# Side-chain replacements in a nanobody against CoA pyrophosphatase

Target, CoA pyrophosphatase from an Oceanospirillaceae bacterium: MHDFIAQKFVQYQPRSVNAELQTPAAVLVAITDDMANPEVILTRRAEHLPTHKGQIAFPGGKAEPEDVDLVATALREAFEEVALKPELVKVVGSMGQVLSRQGFVVTPIVGVVPASVVSQLKPNLGELDRIFTVPIHFLTDSKPVMDLLPLAAGVKQVPSFYYDEYRIWGMTAFILAELVNLAFDGRIDLYKDSGPV

Starting nanobody, numbered sequentially along the chain: QLQLQESGPGLVKPSETLSLTCTVSGGIVNSVGIDLSWIRQPPGKGLEWIGHIDYNDYTNYNPSLKNRVTISVDTSKNQFSLKLSSVTAADTAVYYCAREYFLDDMGLSRGQGTLVTVSS

Co-folded model of the target and the binder:
Amino acid sequence: MHDFIAQKFVQYQPRSVNAELQTPAAVLVAITDDMANPEVILTRRAEHLPTHKGQIAFPGGKAEPEDVDLVATALREAFEEVALKPELVKVVGSMGQVLSRQGFVVTPIVGVVPASVVSQLKPNLGELDRIFTVPIHFLTDSKPVMDLLPLAAGVKQVPSFYYDEYRIWGMTAFILAELVNLAFDGRIDLYKDSGPV
Amino acid sequence: QLQLQESGPGLVKPSETLSLTCTVSGGIVNSVGIDLSWIRQPPGKGLEWIGHIDYNDYTNYNPSLKNRVTISVDTSKNQFSLKLSSVTAADTAVYYCAREYFLDDMGLSRGQGTLVTVSS
């Protein structure tokens, strides 16, 4: 799995965000080492939190001074949130940076983990209430539902993946769509506009 | 803290090009999940959407204006711009720039507006 994804990254030039005044952050895009049925690890934010209740996200968070790089940030946050041991992650590389609503510049870090690790993960119940996986084949074989989002200037179509009881949208959906387009022959159109309503 | 400020001439002659710039401070002008728009309000009328541009340089323009409108982004200056060609008195309005963030939450920032009068 690692070498398969790494080969797709050879000519990939990840999008950069000019971040001089922005706080860096990282998320871990952890993919199971199963060539037949690869899965991605996701979390659900705990319902008792004041913001982003029940939101589906990758493990991740802000860079801290002790982090030597953004890979270290992603691995530290994944260990804190889901008990994924850093030594079990084979890092492939990074994907294009995205800006969070709060102004953090988020770098997705792609890594491969043993498929057996998923059953050993433990949620940090102070931050999240669920750890689950999504089959890559689900993301490549389904088209996202284009939800209608009312904006001041009109209605915007935004992609969502509906997997089991989970609505995967926003930054997480965008990163997943870019991942499958880059490495898994996905053909997902991102963020189409319906124009004025 | 994020702020948008329109700038440009307040008076434009008929048949000329109206040119406005929106300067973004306290944040990044453009990224994934950001929609940059121009809106206007003619005197005594409602708001009229002019068009938008996204992070991929995808543009969509109001069909009644589309042949006269150009919206562009200058990331090096943290600005985006409107050009409206061949103006008439009907283009007299208060013009607003807007930035909507919608990737992992929703946030709208709008400028205070600038009056542009089309007059000889």

All structures and binding effects were computed rather than measured, and may be mistaken.

## Step 1

The variant with valine 32 to proline and phenylalanine 102 to tyrosine was predicted to bind about as well as its parent, the starting nanobody. In CDR1, Pro32 kept the target's Arg15 and Phe174 but lost Val98. In CDR3, Tyr102 traded the target's Tyr191 for Leu151, perhaps an even exchange. Neither replacement was kept.

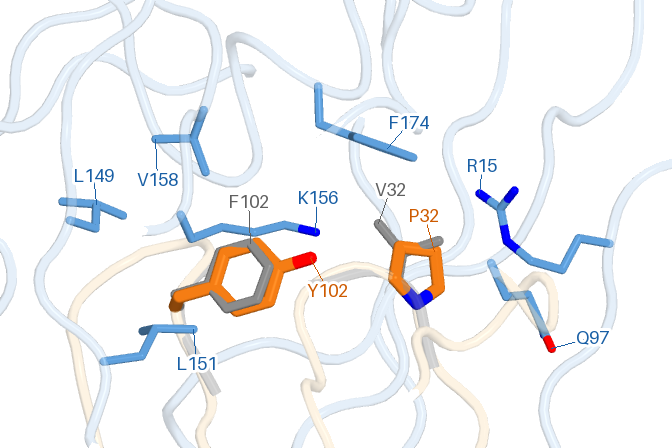
Valine 32 to proline and phenylalanine 102 to tyrosine near target Arg15, Lys156 and Phe174, with old side chains gray, new ones orange and target residues blue. Only one of the repeated predictions is pictured each time, with dashes for its possible hydrogen bonds; the discussion ignores those that don't recur across predictions.

## Step 2

With isoleucine 28 to tyrosine and arginine 99 to methionine, the binder was predicted to underperform the parent severely. Ile28 had rested against the target's Val17, Gln22 and Leu99, while binder Arg99 only grazed that leucine. The variant could not be placed reliably; a bulky ring at 28 may have fitted poorly, but either replacement could have been responsible.

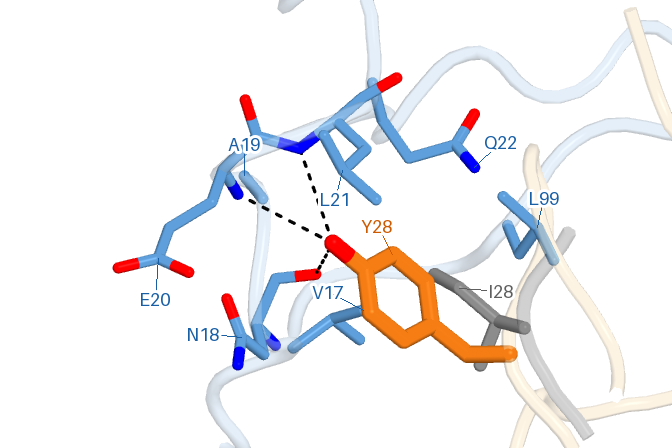
Isoleucine 28 to tyrosine, near target Val17, Gln22 and Leu99.

## Step 3

Asparagine 60 to tyrosine helped predicted binding. This CDR2 asparagine had only skimmed the target's Asp193, Ser194 and Gly195. Tyrosine lay against Asp193 and hydrogen-bonded to it, probably thanks to its longer reach. The variant became the parent.

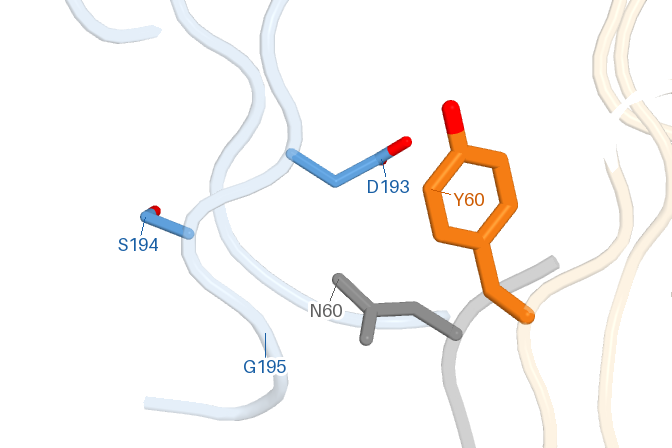
Asparagine 60 to tyrosine, near target Asp193, Ser194 and Gly195.

## Step 4

Tyrosine 101 to asparagine with phenylalanine 102 to alanine sent computed binding sharply down. Tyr101 had covered target residues Leu99 to Arg101, hydrogen-bonding to their backbone, and Phe102 had sat among the target's Leu149, Leu151, Lys156, Val158 and Tyr191. No dependable complex emerged, plausibly because both rings had supplied much of the buried surface.

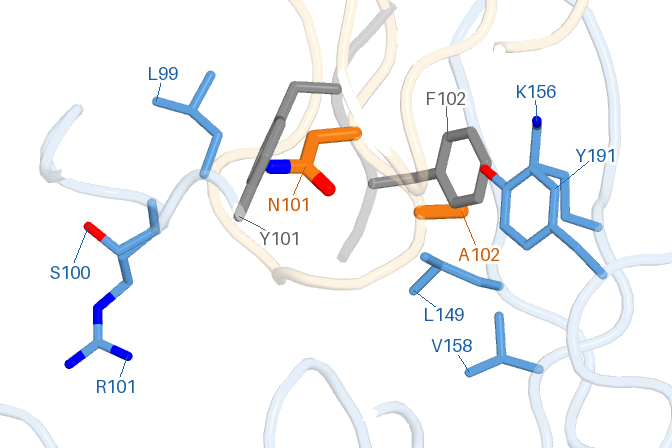
Tyrosine 101 to asparagine and phenylalanine 102 to alanine, near target Leu99, Arg101 and Val158.

## Step 5

Aspartate 35 to alanine with glutamate 100 to serine was predicted to reduce affinity greatly. Asp35 had formed a salt bridge with target Lys156. Glu100 had touched the target's Leu151 and Ala152 and hydrogen-bonded to the latter's backbone. Losing either acid could explain why the binding mode became uncertain.

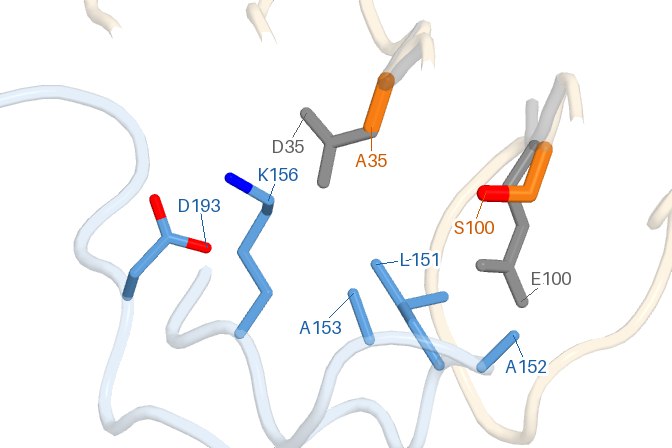
Aspartate 35 to alanine and glutamate 100 to serine, overlaid on the parent's pose near target Ala152 and Lys156.

## Step 6

Valine 32 to proline, on its own, gave a weaker predicted binder than the parent. Proline again lost target Val98. Binder Ser31 gained a hydrogen bond to the target's Leu99 backbone, but binder His52 lost its bond to Asp193. The losses may have outweighed the gains, and valine stayed.

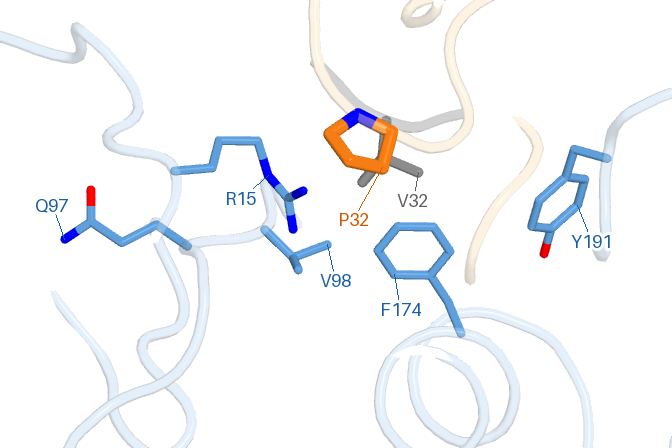
Valine 32 to proline, near target Arg15, Val98 and Phe174.

## Step 7

The variant with isoleucine 28 to leucine and tyrosine 101 to asparagine was expected to bind far less avidly than the parent. Both original residues had leaned on target Leu99. The variant's placement was unreliable, and the effect of altered branching could not be separated from that of the missing ring.

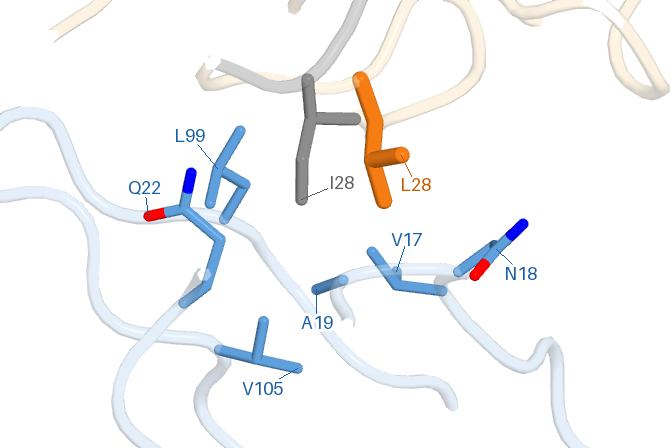
Isoleucine 28 to leucine, near target Val17, Gln22 and Leu99.

## Step 8

With phenylalanine 102 to serine and leucine 103 to isoleucine, the modelled binder fell far short of the parent and had no trustworthy orientation. Leu103 had nestled among the target's Gly170, Met171, Phe174 and Tyr191. Small, polar serine probably could not replace the hydrophobic contacts of Phe102, though isoleucine's shape may also have mattered.

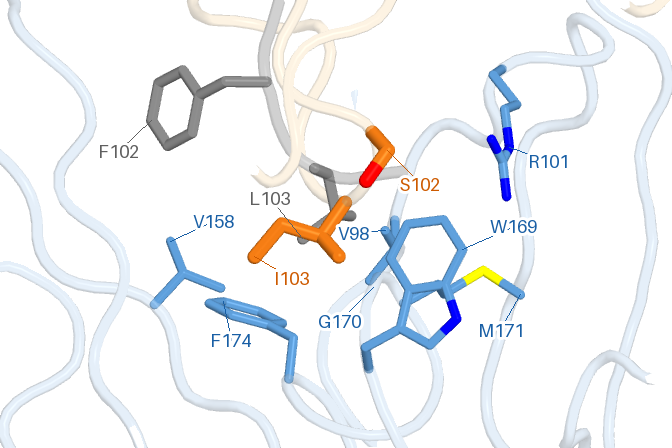
Phenylalanine 102 to serine and leucine 103 to isoleucine, near target Val158, Met171 and Phe174.

## Step 9

Tyrosine 101 to aspartate severely hindered predicted binding, leaving no credible complex. An acid might seem suited to the neighboring target Arg101, but tyrosine had bonded to backbone atoms and lain along Leu99, Ser100 and Arg101. Aspartate was presumably too short and polar for that role.

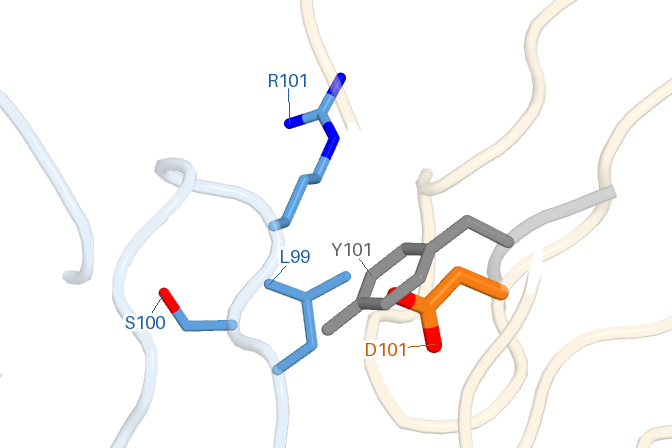
Tyrosine 101 to aspartate, near target Leu99, Ser100 and Arg101.

## Step 10

Leucine 103 to tyrosine took computed binding far below the parent's. Tyrosine still met the target's Gly170, Met171, Phe174 and Tyr191, so its own contacts did not explain the drop. Its hydroxyl may have been costly to bury in this largely nonpolar pocket. Elsewhere, binder Ile28 lost target Leu99, and binder His52 lost its hydrogen bond to Asp193.

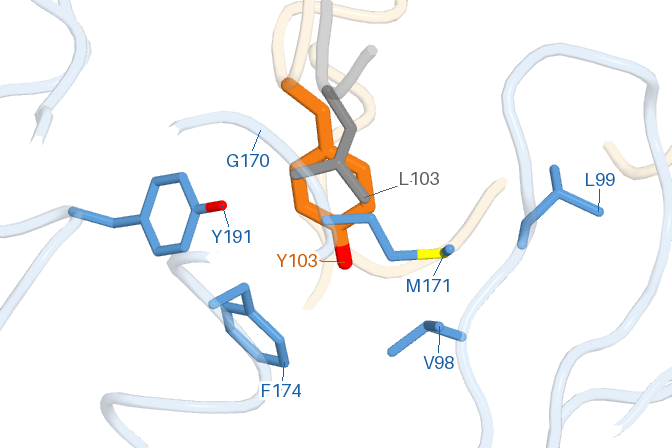
Leucine 103 to tyrosine, near target Met171, Phe174 and Tyr191.

## Step 11

Phenylalanine 102 to asparagine was predicted to cut affinity steeply, and no reliable arrangement was found. The ring had contacted the target's Leu149, Leu151, Lys156, Val158 and Tyr191, a mostly hydrophobic patch that a small amide would probably cover poorly.

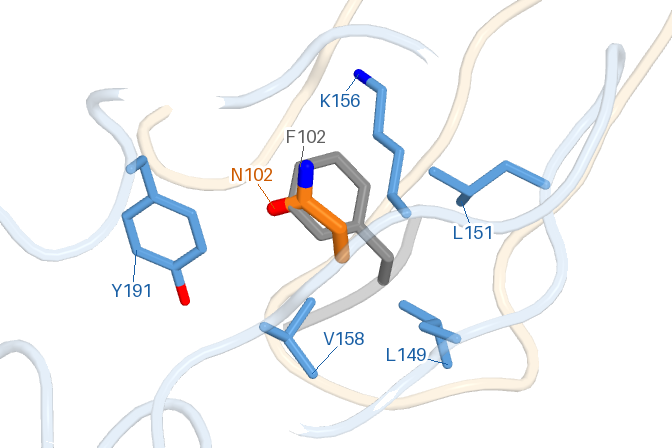
Phenylalanine 102 to asparagine, near target Leu149, Val158 and Tyr191.

## Step 12

Histidine 52 to glutamate with arginine 99 to isoleucine made a much weaker predicted binder, of uncertain placement. His52 in CDR2 had hydrogen-bonded to target Asp193, which glutamate might repel. Binder Arg99 had scarcely reached the target, but could have supported the shape of CDR3.

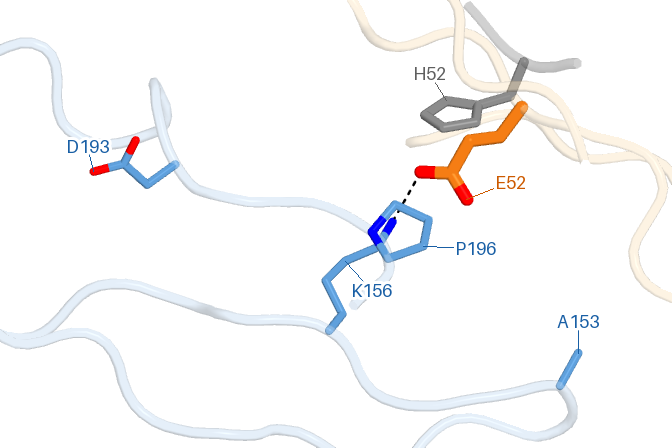
Histidine 52 to glutamate, near target Lys156 and Asp193.

## Step 13

The variant with asparagine 56 to arginine and leucine 103 to phenylalanine was predicted to bind far more avidly than the parent. Position 56 had no lasting target contact before or after. Phe103 kept the target's Gly170, Met171, Phe174 and Tyr191, and the binder's framework Ile39 gained Ala152 and Ala153. A ring without a hydroxyl may have filled the pocket better, although neither replacement was tested alone. Both were carried forward.

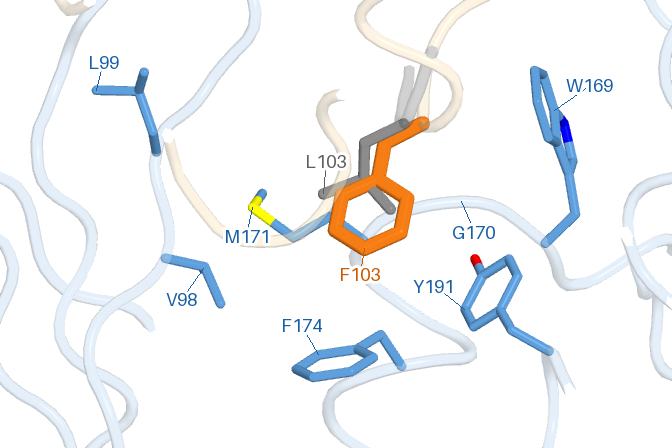
Leucine 103 to phenylalanine, near target Met171, Phe174 and Tyr191.

## Step 14

With isoleucine 28 to leucine and serine 31 to asparagine, the binder was predicted to trail the parent by a wide margin. Ile28 had fitted against the target's Ala19, Gln22 and Leu99, whereas leucine merely brushed Asn18 and Ala19. Asn31 retained contact with target Leu99, which suggested, without proving, that the cost arose at 28.

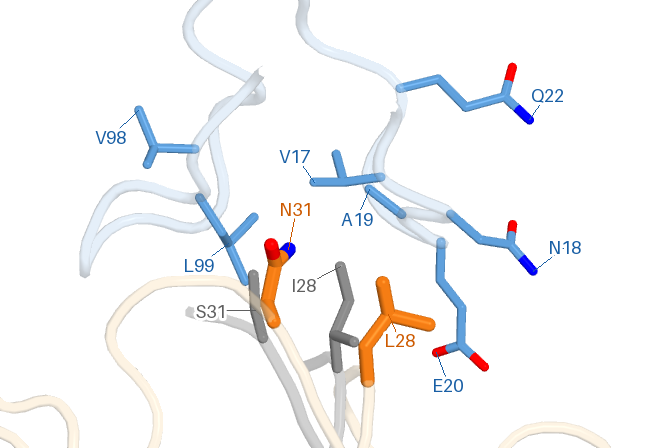
Isoleucine 28 to leucine and serine 31 to asparagine, near target Ala19, Gln22 and Leu99.

## Step 15

Aspartate 35 to methionine with phenylalanine 103 to alanine greatly hindered modelled binding and left the complex ill-defined. Methionine could not sustain the salt bridge to target Lys156, and alanine presumably left the pocket by target Met171 and Phe174 mostly empty.

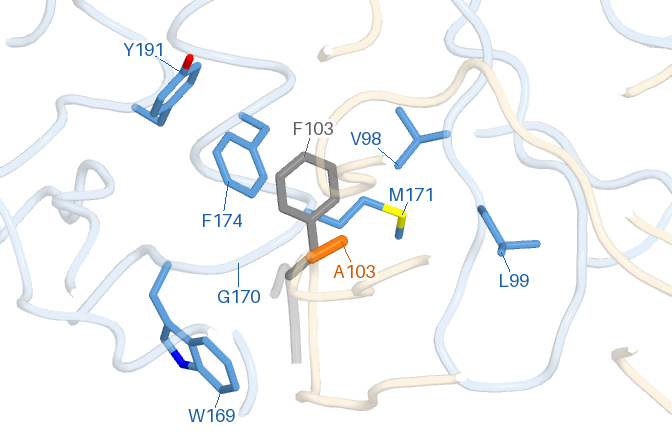
Phenylalanine 103 to alanine, near target Met171, Phe174 and Tyr191.

## Step 16

Arginine 99 to methionine with methionine 106 to serine brought predicted binding down heavily. Met99 lost the arginine's faint contact with target Leu99, and Ser106 hardly reached target Arg101, against which methionine had rested. Binder Ile39 lost Ala152 and Ala153, and Phe103 lost Tyr191, suggesting a wider shift across the target.

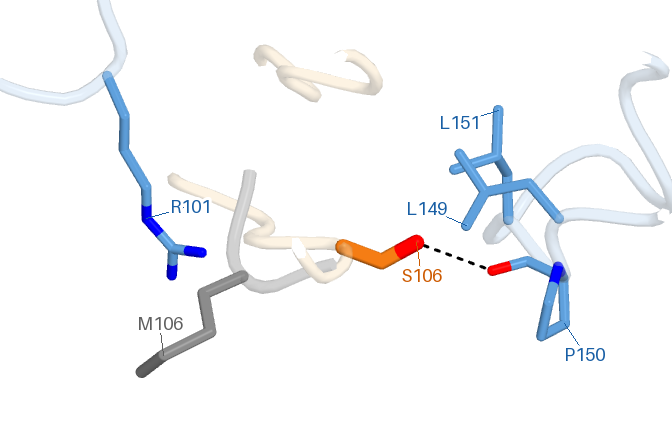
Methionine 106 to serine, near target Arg101, Leu149 and Leu151.

## Step 17

Valine 32 to proline with methionine 106 to glutamine was predicted to enhance affinity. This time proline held target Val98 and Phe174 while adding Arg15, whereas Gln106 gave up contact with target Arg101. Binder Ser31 and Tyr101 gained hydrogen bonds to the target backbone at Leu99 and Arg101, respectively. Since proline alone had hurt an earlier parent, the gain may have depended on glutamine or the intervening replacements. Both were kept.

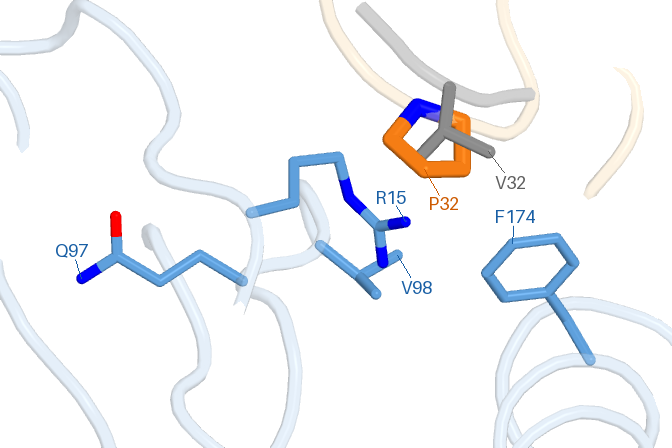
Valine 32 to proline, near target Arg15, Val98 and Phe174.

## The resulting design

The best design carried Pro32, Arg56, Tyr60, Phe103 and Gln106. It was predicted to bind far better than the starting nanobody, with a confidently modelled interface.

Final sequence: QLQLQESGPGLVKPSETLSLTCTVSGGIVNSPGIDLSWIRQPPGKGLEWIGHIDYRDYTYYNPSLKNRVTISVDTSKNQFSLKLSSVTAADTAVYYCAREYFFDDQGLSRGQGTLVTVSS

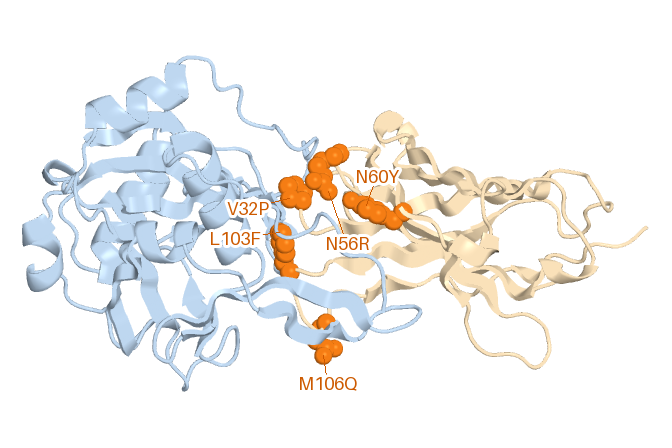
The final complex, with the target pale blue, the binder pale orange and side chains differing from the start as orange spheres.

## What the predictions favored

The predictions favored three adjacent aromatic residues in CDR3: Tyr101 bonding to the target backbone at Leu99 and Arg101, Phe102 against target Lys156, Val158 and Tyr191, and Phe103 in the pocket by target Met171 and Phe174. Binder acids surrounded this core, with Asp35 paired to target Lys156, Glu100 bonded to the target's Ala152 backbone, and Asp104 and Asp105 paired to target Arg101. In CDR1, the branched Ile28 appeared to suit the patch around target Gln22 and Leu99, while the value of Pro32 depended on context. Tyr60 helped when introduced, although its Asp193 contact was not evident in the final complex.

The clearest things to avoid were aspartate at 101, asparagine at 102 and tyrosine at 103, each very costly alone. The predictions also disfavored every variant that replaced binder Ile28, Asp35, His52, Arg99 or Glu100, though those replacements only ever came in pairs.